# Design review: a minibinder against a hydrogenase maturation protease

The target was the hydrogenase maturation protease of a Rhodospirillaceae bacterium.

Target sequence: MTVLFLGVGNLQRADDGAGPALAERLAADQSFAKKGIEVQPHSGEGASLMPLWEGADRVVIVDAMKSGKPLGTICRFDAINDTLKPDVFRYSSHLFGLAEATELSRALGTLPKAMIIYGIEGEEFTFGAAMSAQVEAALAEVETAVRKEFADL

Starting binder: RRRFRDFNFNSDDFSEEDQELIEDFLEDLFDYYGSPDHRGISVRDFIVEFARRNGVDVDEFKELIKRRLR

The two are predicted to dock like this:
């Protein structure tokens, strides 16, 4: 059984640091290691994401989104049952990102057995800026939800 | 040019031809998804069209992509 948590983003870009910040918190929690949950931050580059989740039984991902919703809005996506739209998890034009990697994995038949993605709406993405208070508050709520995703282990 | 089925696929070795094909595919896919208005074609259909344009069997091409990304 392979169970994985990925915190996607960039710690140095304010609200885009939400995923990696949560990954650091969960990696420090010995209960995750005792349950056999692999925890790691990830840049969100899609070609390197796909081999991480191929063959996994359960994957939970946290990533910032920029979709026009209010700052700090939390969305839960069931990637197995829903098609991800590219405009929710946008990256620079030089990156094949999370949404694209998910849909390529679907087309190739390499998605994990279960994949849940939590998106946190961000607004501040400037290099070196602090994470917004709304995203920090949302991240605490997402942490609780992520722990529930793994509660049956 | 040569088909993937003429090669032994028991390893992670890739010919220059296979590497170029995969890189071209990924570049085209990135360009497609980077477009402001790219909502017409699924990734599945994109793979089929790419394989057809390059004269490669779709199933063999899917397998090649999977091996490259492992």
């Amino acid at each position: 059984m392979t169970v994985l948590f990925l915190g996607v983003g960039n710690l140095q870009r304010a609200d885009d640091g939400a995923g990696p910040a949560l990954a650091e918190r969960l990696a420090a929690d010995q209960s995750f290691a005792k349950k056999g949950i692999e925890v790691q931050p990830h840049s969100g580059e899609g070609a390197s994401l796909m081999p991480l989740w191929e063959g996994a039984d359960r994957v939970v991902i946290v990533d910032a989104m920029k979709s026009g919703k209010p700052l700090g809005t939390i969305c839960r996506f069931d990637a197995i049952n829903d098609t991800l739209k590219p405009d929710v998890f946008r990256y620079s034009s030089h990156l094949f990102g999370l949404a694209e990697a998910t849909e390529l994995s679907r087309a190739l038949g390499t998605l994990p057995k279960a994949m849940i993605i939590y998106g946190i709406e961000g607004e501040e993405f400037t290099f070196g800026a602090a994470m917004s208070a709304q995203v920090e508050a949302a991240l605490a709520e997402v942490e609780t939800a992520v722990r529930k995703e793994f509660a049956d282990l | 040019r040569r088909r993937f089925r003429d090669f032994n696929f028991n390893s992670d070795d890739f010919s220059e031809e296979d590497q170029e094909l995969i890189e071209d595919f990924l570049e085209d896919l990135f360009d497609y998804y980077g477009s402001p208005d790219h909502r017409g074609i699924s990734v599945r259909d994109f793979i089929v069209e790419f394989a057809r344009r390059n004269g490669v069997d779709v199933d063999e091409f899917k397998e090649l992509i999977k091996r490259r990304l492992r």

All structures and binding outcomes here were computed, not measured.

## 1. Leucine 69 to isoleucine

With this edit, the binder was predicted to bind about as tightly as the starting sequence, which remained the parent. In the binder's third helix, Leu69 had rested against target Ala47 and Met50. Isoleucine, equally hydrophobic but branched nearer the backbone, kept only Met50, at no apparent cost.

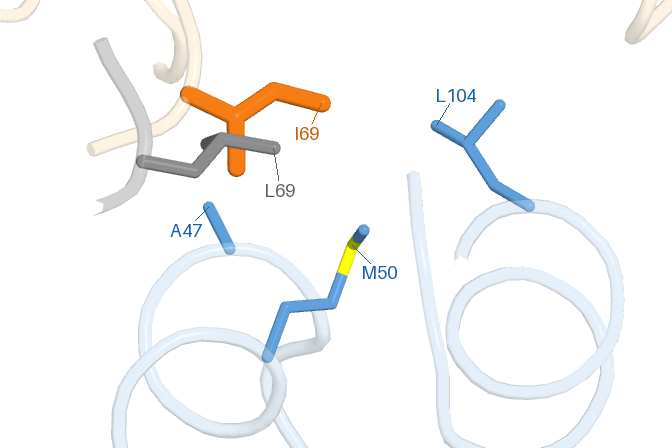
Leucine 69 (gray) to isoleucine (orange), with target Ala47, Met50 and Leu104 (blue). In every panel, a dashed line is a polar contact in that particular model; the discussion ignores those that don't recur across predictions.

## 2. Glycine 34 to arginine

Under this edit, predicted affinity rose, and the mutant became the parent sequence. Gly34, in the first helix, had made no lasting contact. Arginine only grazed target Leu95, while binder Lys66 gained a hydrogen bond to the target's Leu108 backbone. Replacing flexible glycine may have steadied the helix.

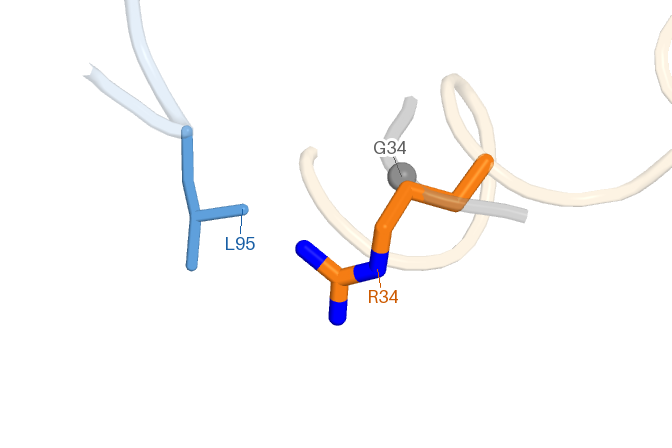
Glycine 34 to arginine, with target Leu95.

## 3. Isoleucine 47 to tyrosine, arginine 70 to asparagine

Following these edits, predicted binding was far worse than the parent's, and both were dropped. No reliable bound structure emerged. Binder Ile47, in the second helix, had brushed target Leu104, Ala107 and Leu108, and terminal Arg70 had formed a salt bridge with target Glu54. Crowding by tyrosine, loss of the charge pair, or both could have been responsible.

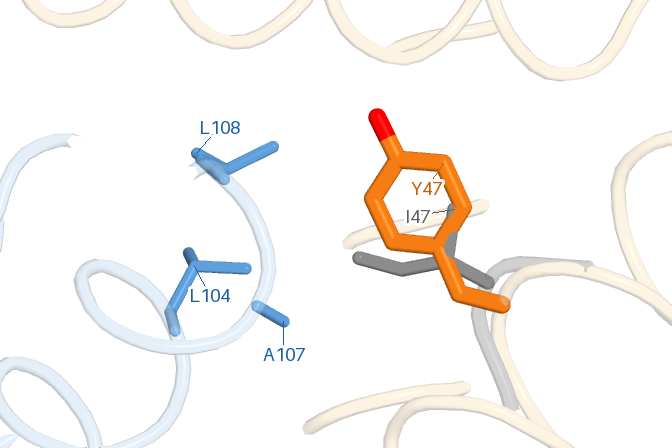
Isoleucine 47 to tyrosine, overlaid on the parent's pose, with target Leu104, Ala107 and Leu108.

## 4. Isoleucine 47 to glutamate

The binder with this edit fell far short of the parent sequence in predicted binding and was discarded. It could not be placed on the target with confidence. A charge was probably costly beside nonpolar target Leu104, Ala107 and Leu108, and may also have disturbed the binder's own packing.

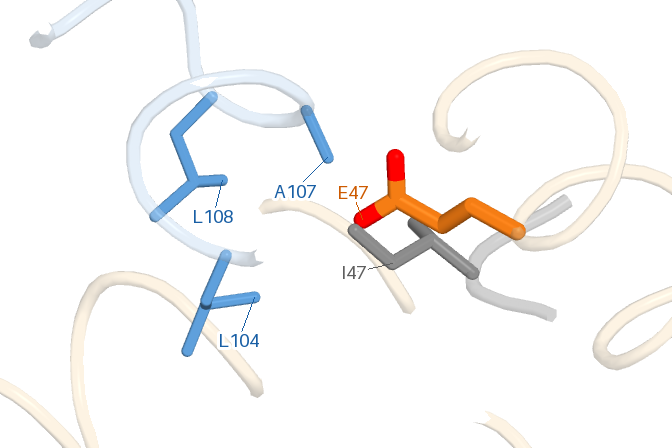
Isoleucine 47 to glutamate, with target Leu104, Ala107 and Leu108.

## 5. Leucine 69 to tyrosine

Once this edit was in, predicted affinity was essentially unchanged, so the parent sequence stayed. Leucine had touched only target Met50 in this parent, whereas the ring also reached Ala47, Phe96 and Leu104. Binder Phe30 additionally met target Glu100. The site had room for an aromatic, though burying a hydroxyl may have offset the wider packing.

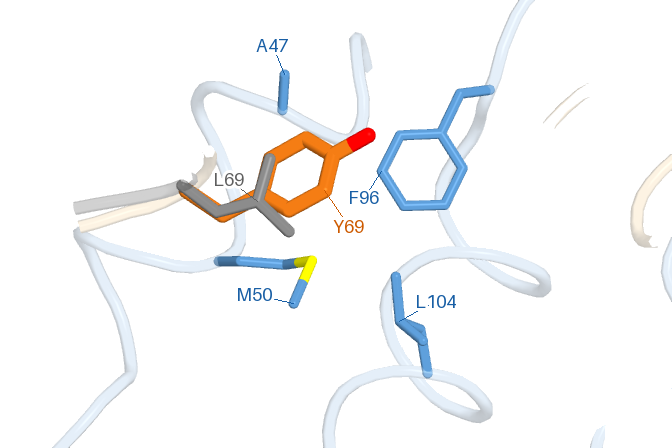
Leucine 69 to tyrosine, with target Ala47, Met50, Phe96 and Leu104.

## 6. Phenylalanine 30 to serine, isoleucine 47 to valine, isoleucine 65 to leucine

These edits were together neutral for predicted binding and were not kept. In the first helix, binder residue 30 traded packing on target Phe96 for contact with Leu95 and a hydrogen bond to its backbone. Binder Val47 still grazed target Leu104 and Ala107, and Leu65, in the third helix, retained target Leu108. Binder Tyr33 and Arg34 gained hydrogen bonds to the target backbone, so gains and losses may have cancelled.

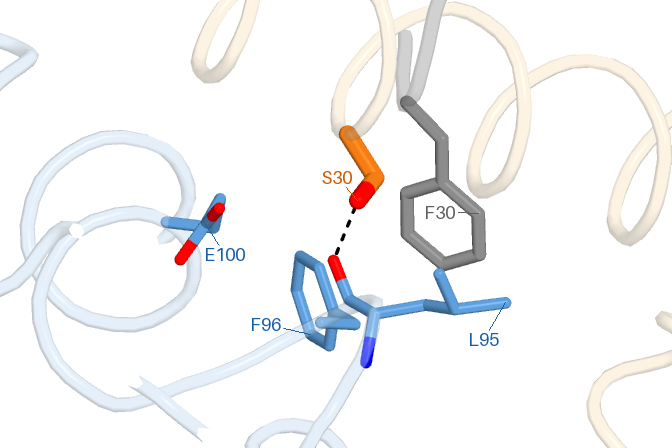
Phenylalanine 30 to serine, with target Leu95, Phe96 and Glu100.

## 7. Lysine 62 to tryptophan

With this edit, the binder was predicted to bind far more loosely than the parent sequence, and the mutant was set aside. Lys62, in the third helix, had lain against target Leu108. Tryptophan gave no dependable pose, perhaps because its rigid rings could not fit where a flexible chain had.

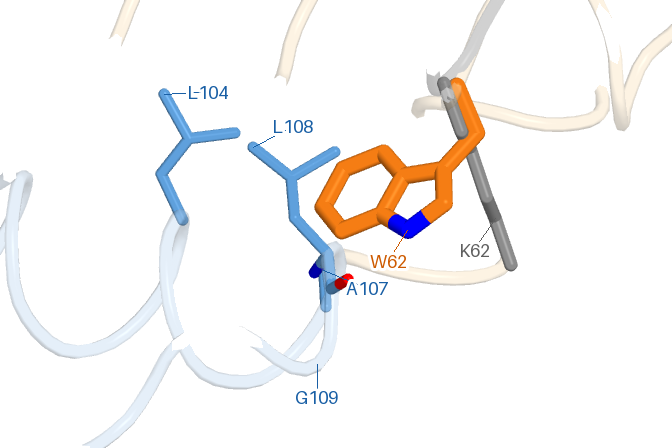
Lysine 62 to tryptophan, overlaid on the parent's pose, with target Leu104, Ala107, Leu108 and Gly109.

## 8. Tyrosine 33 to phenylalanine

Under this edit, predicted affinity climbed sharply, giving a new parent sequence. The first-helix ring exchanged target Pro86 for Phe96 while staying against Glu100. Removing the hydroxyl plausibly made it cheaper to bury. The gain came even though binder Phe25 left target Leu104 and binder Lys66 lost its hydrogen bond.

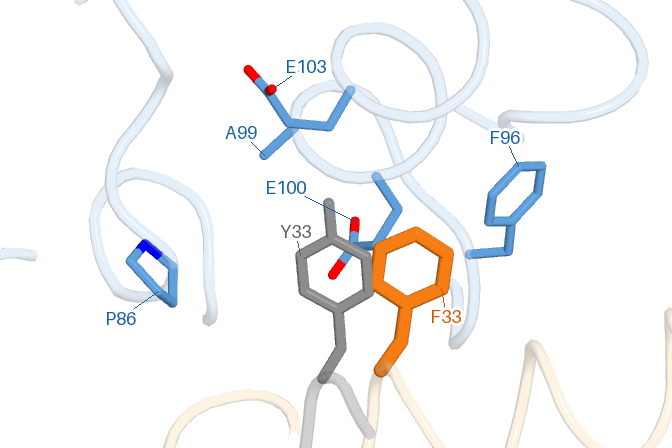
Tyrosine 33 to phenylalanine, with target Pro86, Phe96, Ala99, Glu100 and Glu103.

## 9. Leucine 29 to tyrosine, leucine 69 to phenylalanine

Following these edits, the target was predicted to be bound better than by the parent sequence, and both were carried forward. In the first helix, Leu29 had touched only target Leu104; tyrosine packed against Glu100 and Leu104 and hydrogen-bonded to the backbone of each. Binder residue 69 extended from target Met50 to Ala47, Phe96 and Leu104 as well. Binder Phe33 shifted from target Phe96 toward Pro86 and Ala99. Either new ring could have contributed.

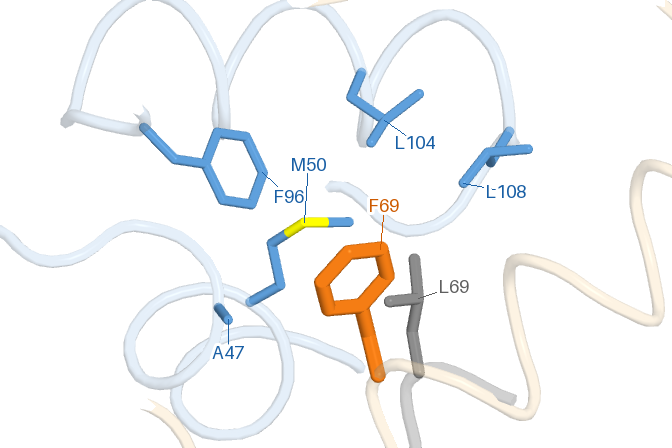
Leucine 69 to phenylalanine, with target Ala47, Met50, Phe96, Leu104 and Leu108.

## 10. Phenylalanine 4 to arginine

The binder with this edit roughly matched the parent sequence in predicted binding and did not replace it. Phe4, in the N-terminal loop, had only skimmed target Phe96, and arginine made no persistent contact. The position seemed peripheral.

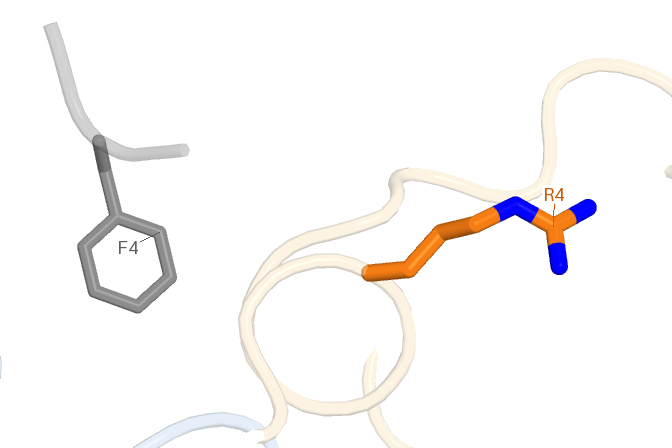
Phenylalanine 4 to arginine, with the parent overlaid on the mutant's pose and no target residue near enough to draw.

## 11. Phenylalanine 69 to isoleucine

Once this edit was in, predicted affinity was lower, so phenylalanine stayed. Isoleucine kept target Met50 and added Pro51 but gave up Ala47, Phe96 and Leu104. Binder Phe30 also lost target Phe96, and binder Arg34 its hydrogen bond to target Leu95. In this parent, the ring apparently filled the hydrophobic patch better.

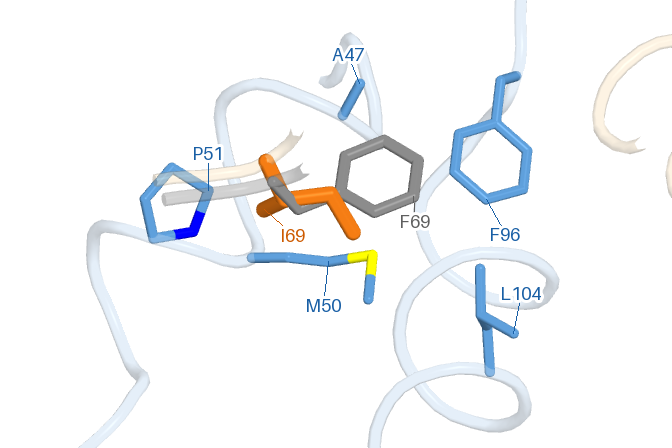
Phenylalanine 69 to isoleucine, with target Ala47, Met50, Pro51, Phe96 and Leu104.

## 12. Tyrosine 29 to aspartate

This edit was a large downgrade to predicted binding and was rejected. No trustworthy complex was obtained. Aspartate was probably too short to reproduce tyrosine's packing and backbone hydrogen bonds at target Glu100 and Leu104, and it brought negative charge toward an acidic neighbor.

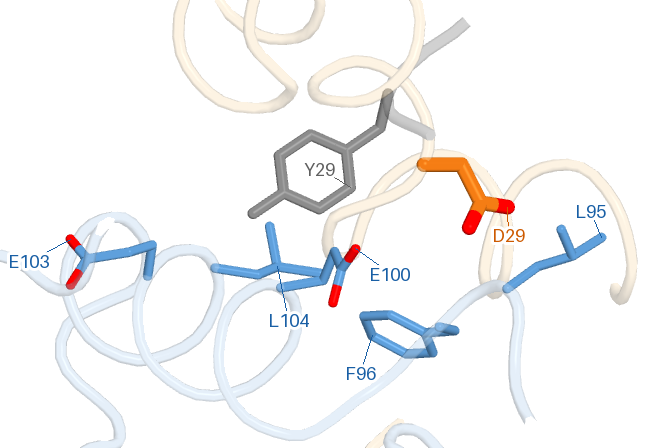
Tyrosine 29 to aspartate, overlaid on the parent's pose, with target Leu95, Phe96, Glu100, Glu103 and Leu104.

## 13. Phenylalanine 30 to leucine, arginine 44 to glutamate, lysine 66 to arginine

With these edits, the binder was predicted to bind more tightly, and the mutant became the parent sequence. Binder Leu30 kept target Phe96 and added Leu95 and Glu100. Binder Glu44, in the second helix, grazed target Ala107 as arginine had. Binder Arg66, in the third, preserved lysine's packing on target Leu108 and Thr110 and its hydrogen bond to the Leu108 backbone. Binder Tyr29 also reached target Phe96. Closer packing there may have helped, but no edit was tested alone.

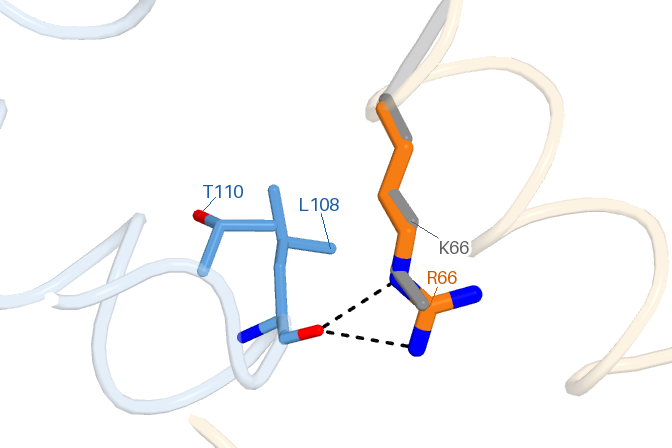
Lysine 66 to arginine, with target Leu108 and Thr110.

## 14. Isoleucine 65 to phenylalanine

Under this edit, predicted affinity fell steeply, and isoleucine was retained. Binder Phe65 added target Leu104 to the existing Leu108 contact, and binder Phe7 and Leu26 also reached the target. However, binder Phe69 lost target Phe96, suggesting that the extra bulk had displaced a better arrangement.

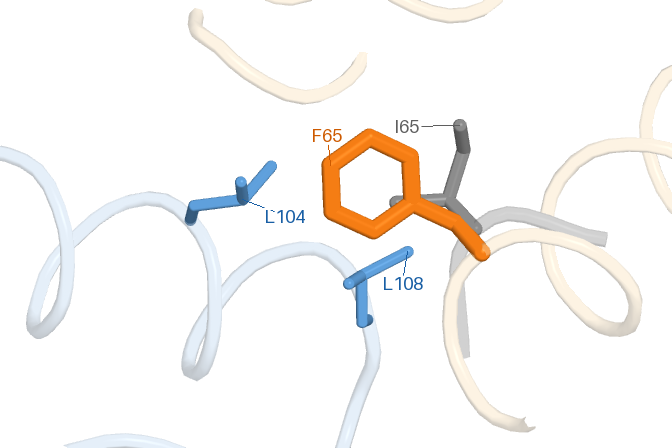
Isoleucine 65 to phenylalanine, with target Leu104 and Leu108.

## 15. Arginine 34 to alanine

Following this edit, predicted binding was about as good as that of the parent sequence, which was kept. By then, binder Arg34 had hydrogen bonds to the backbone of target His94 and Leu95 and a salt bridge with Glu100. Alanine lost them all. Since both residues favor helices, arginine's earlier benefit may have come mainly from removing glycine.

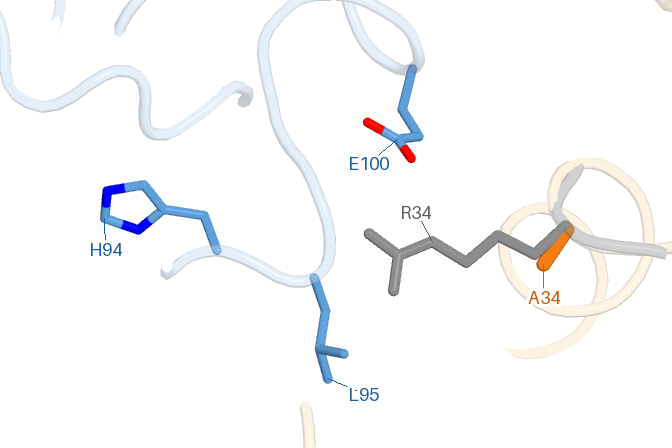
Arginine 34 to alanine, with target His94, Leu95 and Glu100.

## 16. Tyrosine 29 to histidine, arginine 66 to glutamine, phenylalanine 69 to leucine

The binder with these edits badly underperformed the parent sequence in predicted binding, and none was kept. Its placement was uncertain. The edits shrank both rings that had met target Phe96 and Leu104, and shortened the side chain against target Leu108 and Thr110. Their separate effects could not be resolved.

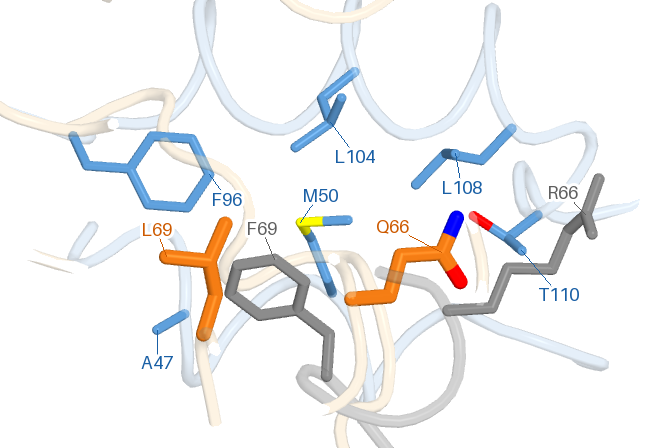
Phenylalanine 69 to leucine and arginine 66 to glutamine, overlaid on the parent's pose, with target Ala47, Met50, Phe96, Leu104, Leu108 and Thr110.

## 17. Arginine 5 to serine, isoleucine 65 to valine

Once these edits were in, predicted affinity was about the same, and the parent sequence stood. Neither residue at binder loop position 5 held a contact. Binder Val65 packed against target Leu108 like isoleucine, suggesting that a small aliphatic side chain sufficed.

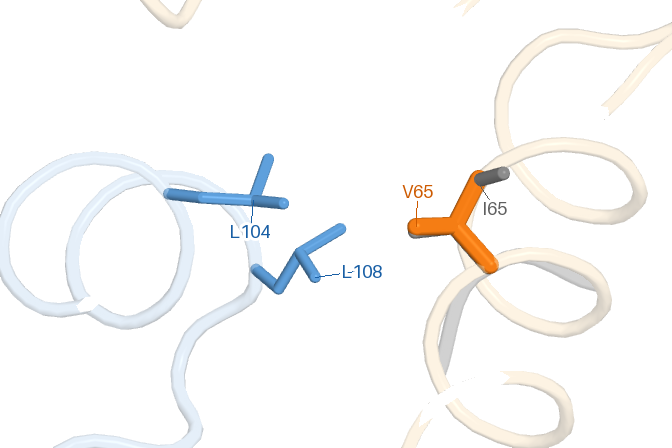
Isoleucine 65 to valine, with target Leu104 and Leu108.

## What the predictions favored

The best design was mutant 13, which also carried the edits from mutants 2, 8 and 9. It was predicted to bind far better than the starting sequence, with a confidently modelled interface.

Final binder: RRRFRDFNFNSDDFSEEDQELIEDFLEDYLDYFRSPDHRGISVEDFIVEFARRNGVDVDEFKELIRRRFR

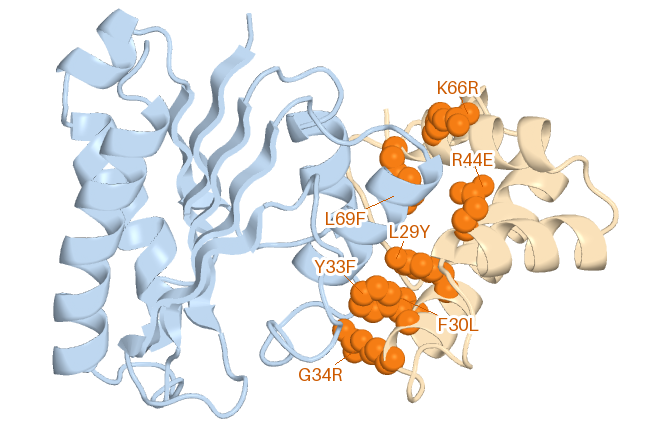
The final complex, with the target pale blue, the binder pale orange and side chains that differ from the start as orange spheres.

The predictions favored hydrophobic cover for target Phe96 and Leu104 from two binder helices. In the first, Tyr29 combined packing with backbone hydrogen bonds, beside Leu30 and Phe25. Binder position 33 clearly preferred phenylalanine to tyrosine, finishing against target Pro86, Ala99, Glu100 and Glu103. In the third, Phe69 spanned target Ala47, Met50, Phe96 and Leu104, and outdid isoleucine once Tyr29 and Phe33 were present.

Around target Leu108, the predictions favored modest aliphatic residues at binder positions 47 and 65, and long, flexible ones such as Lys62 and Arg66. Binder Arg70 paired with target Glu54, though its value was never isolated. Position 34 did well with arginine or alanine, and positions 4 and 5 tolerated the changes tried.

The edits to avoid were acidic residues at binder positions 29 and 47, large aromatics at 62 and 65, and glycine at 34. Extra contacts alone did not ensure better predicted binding.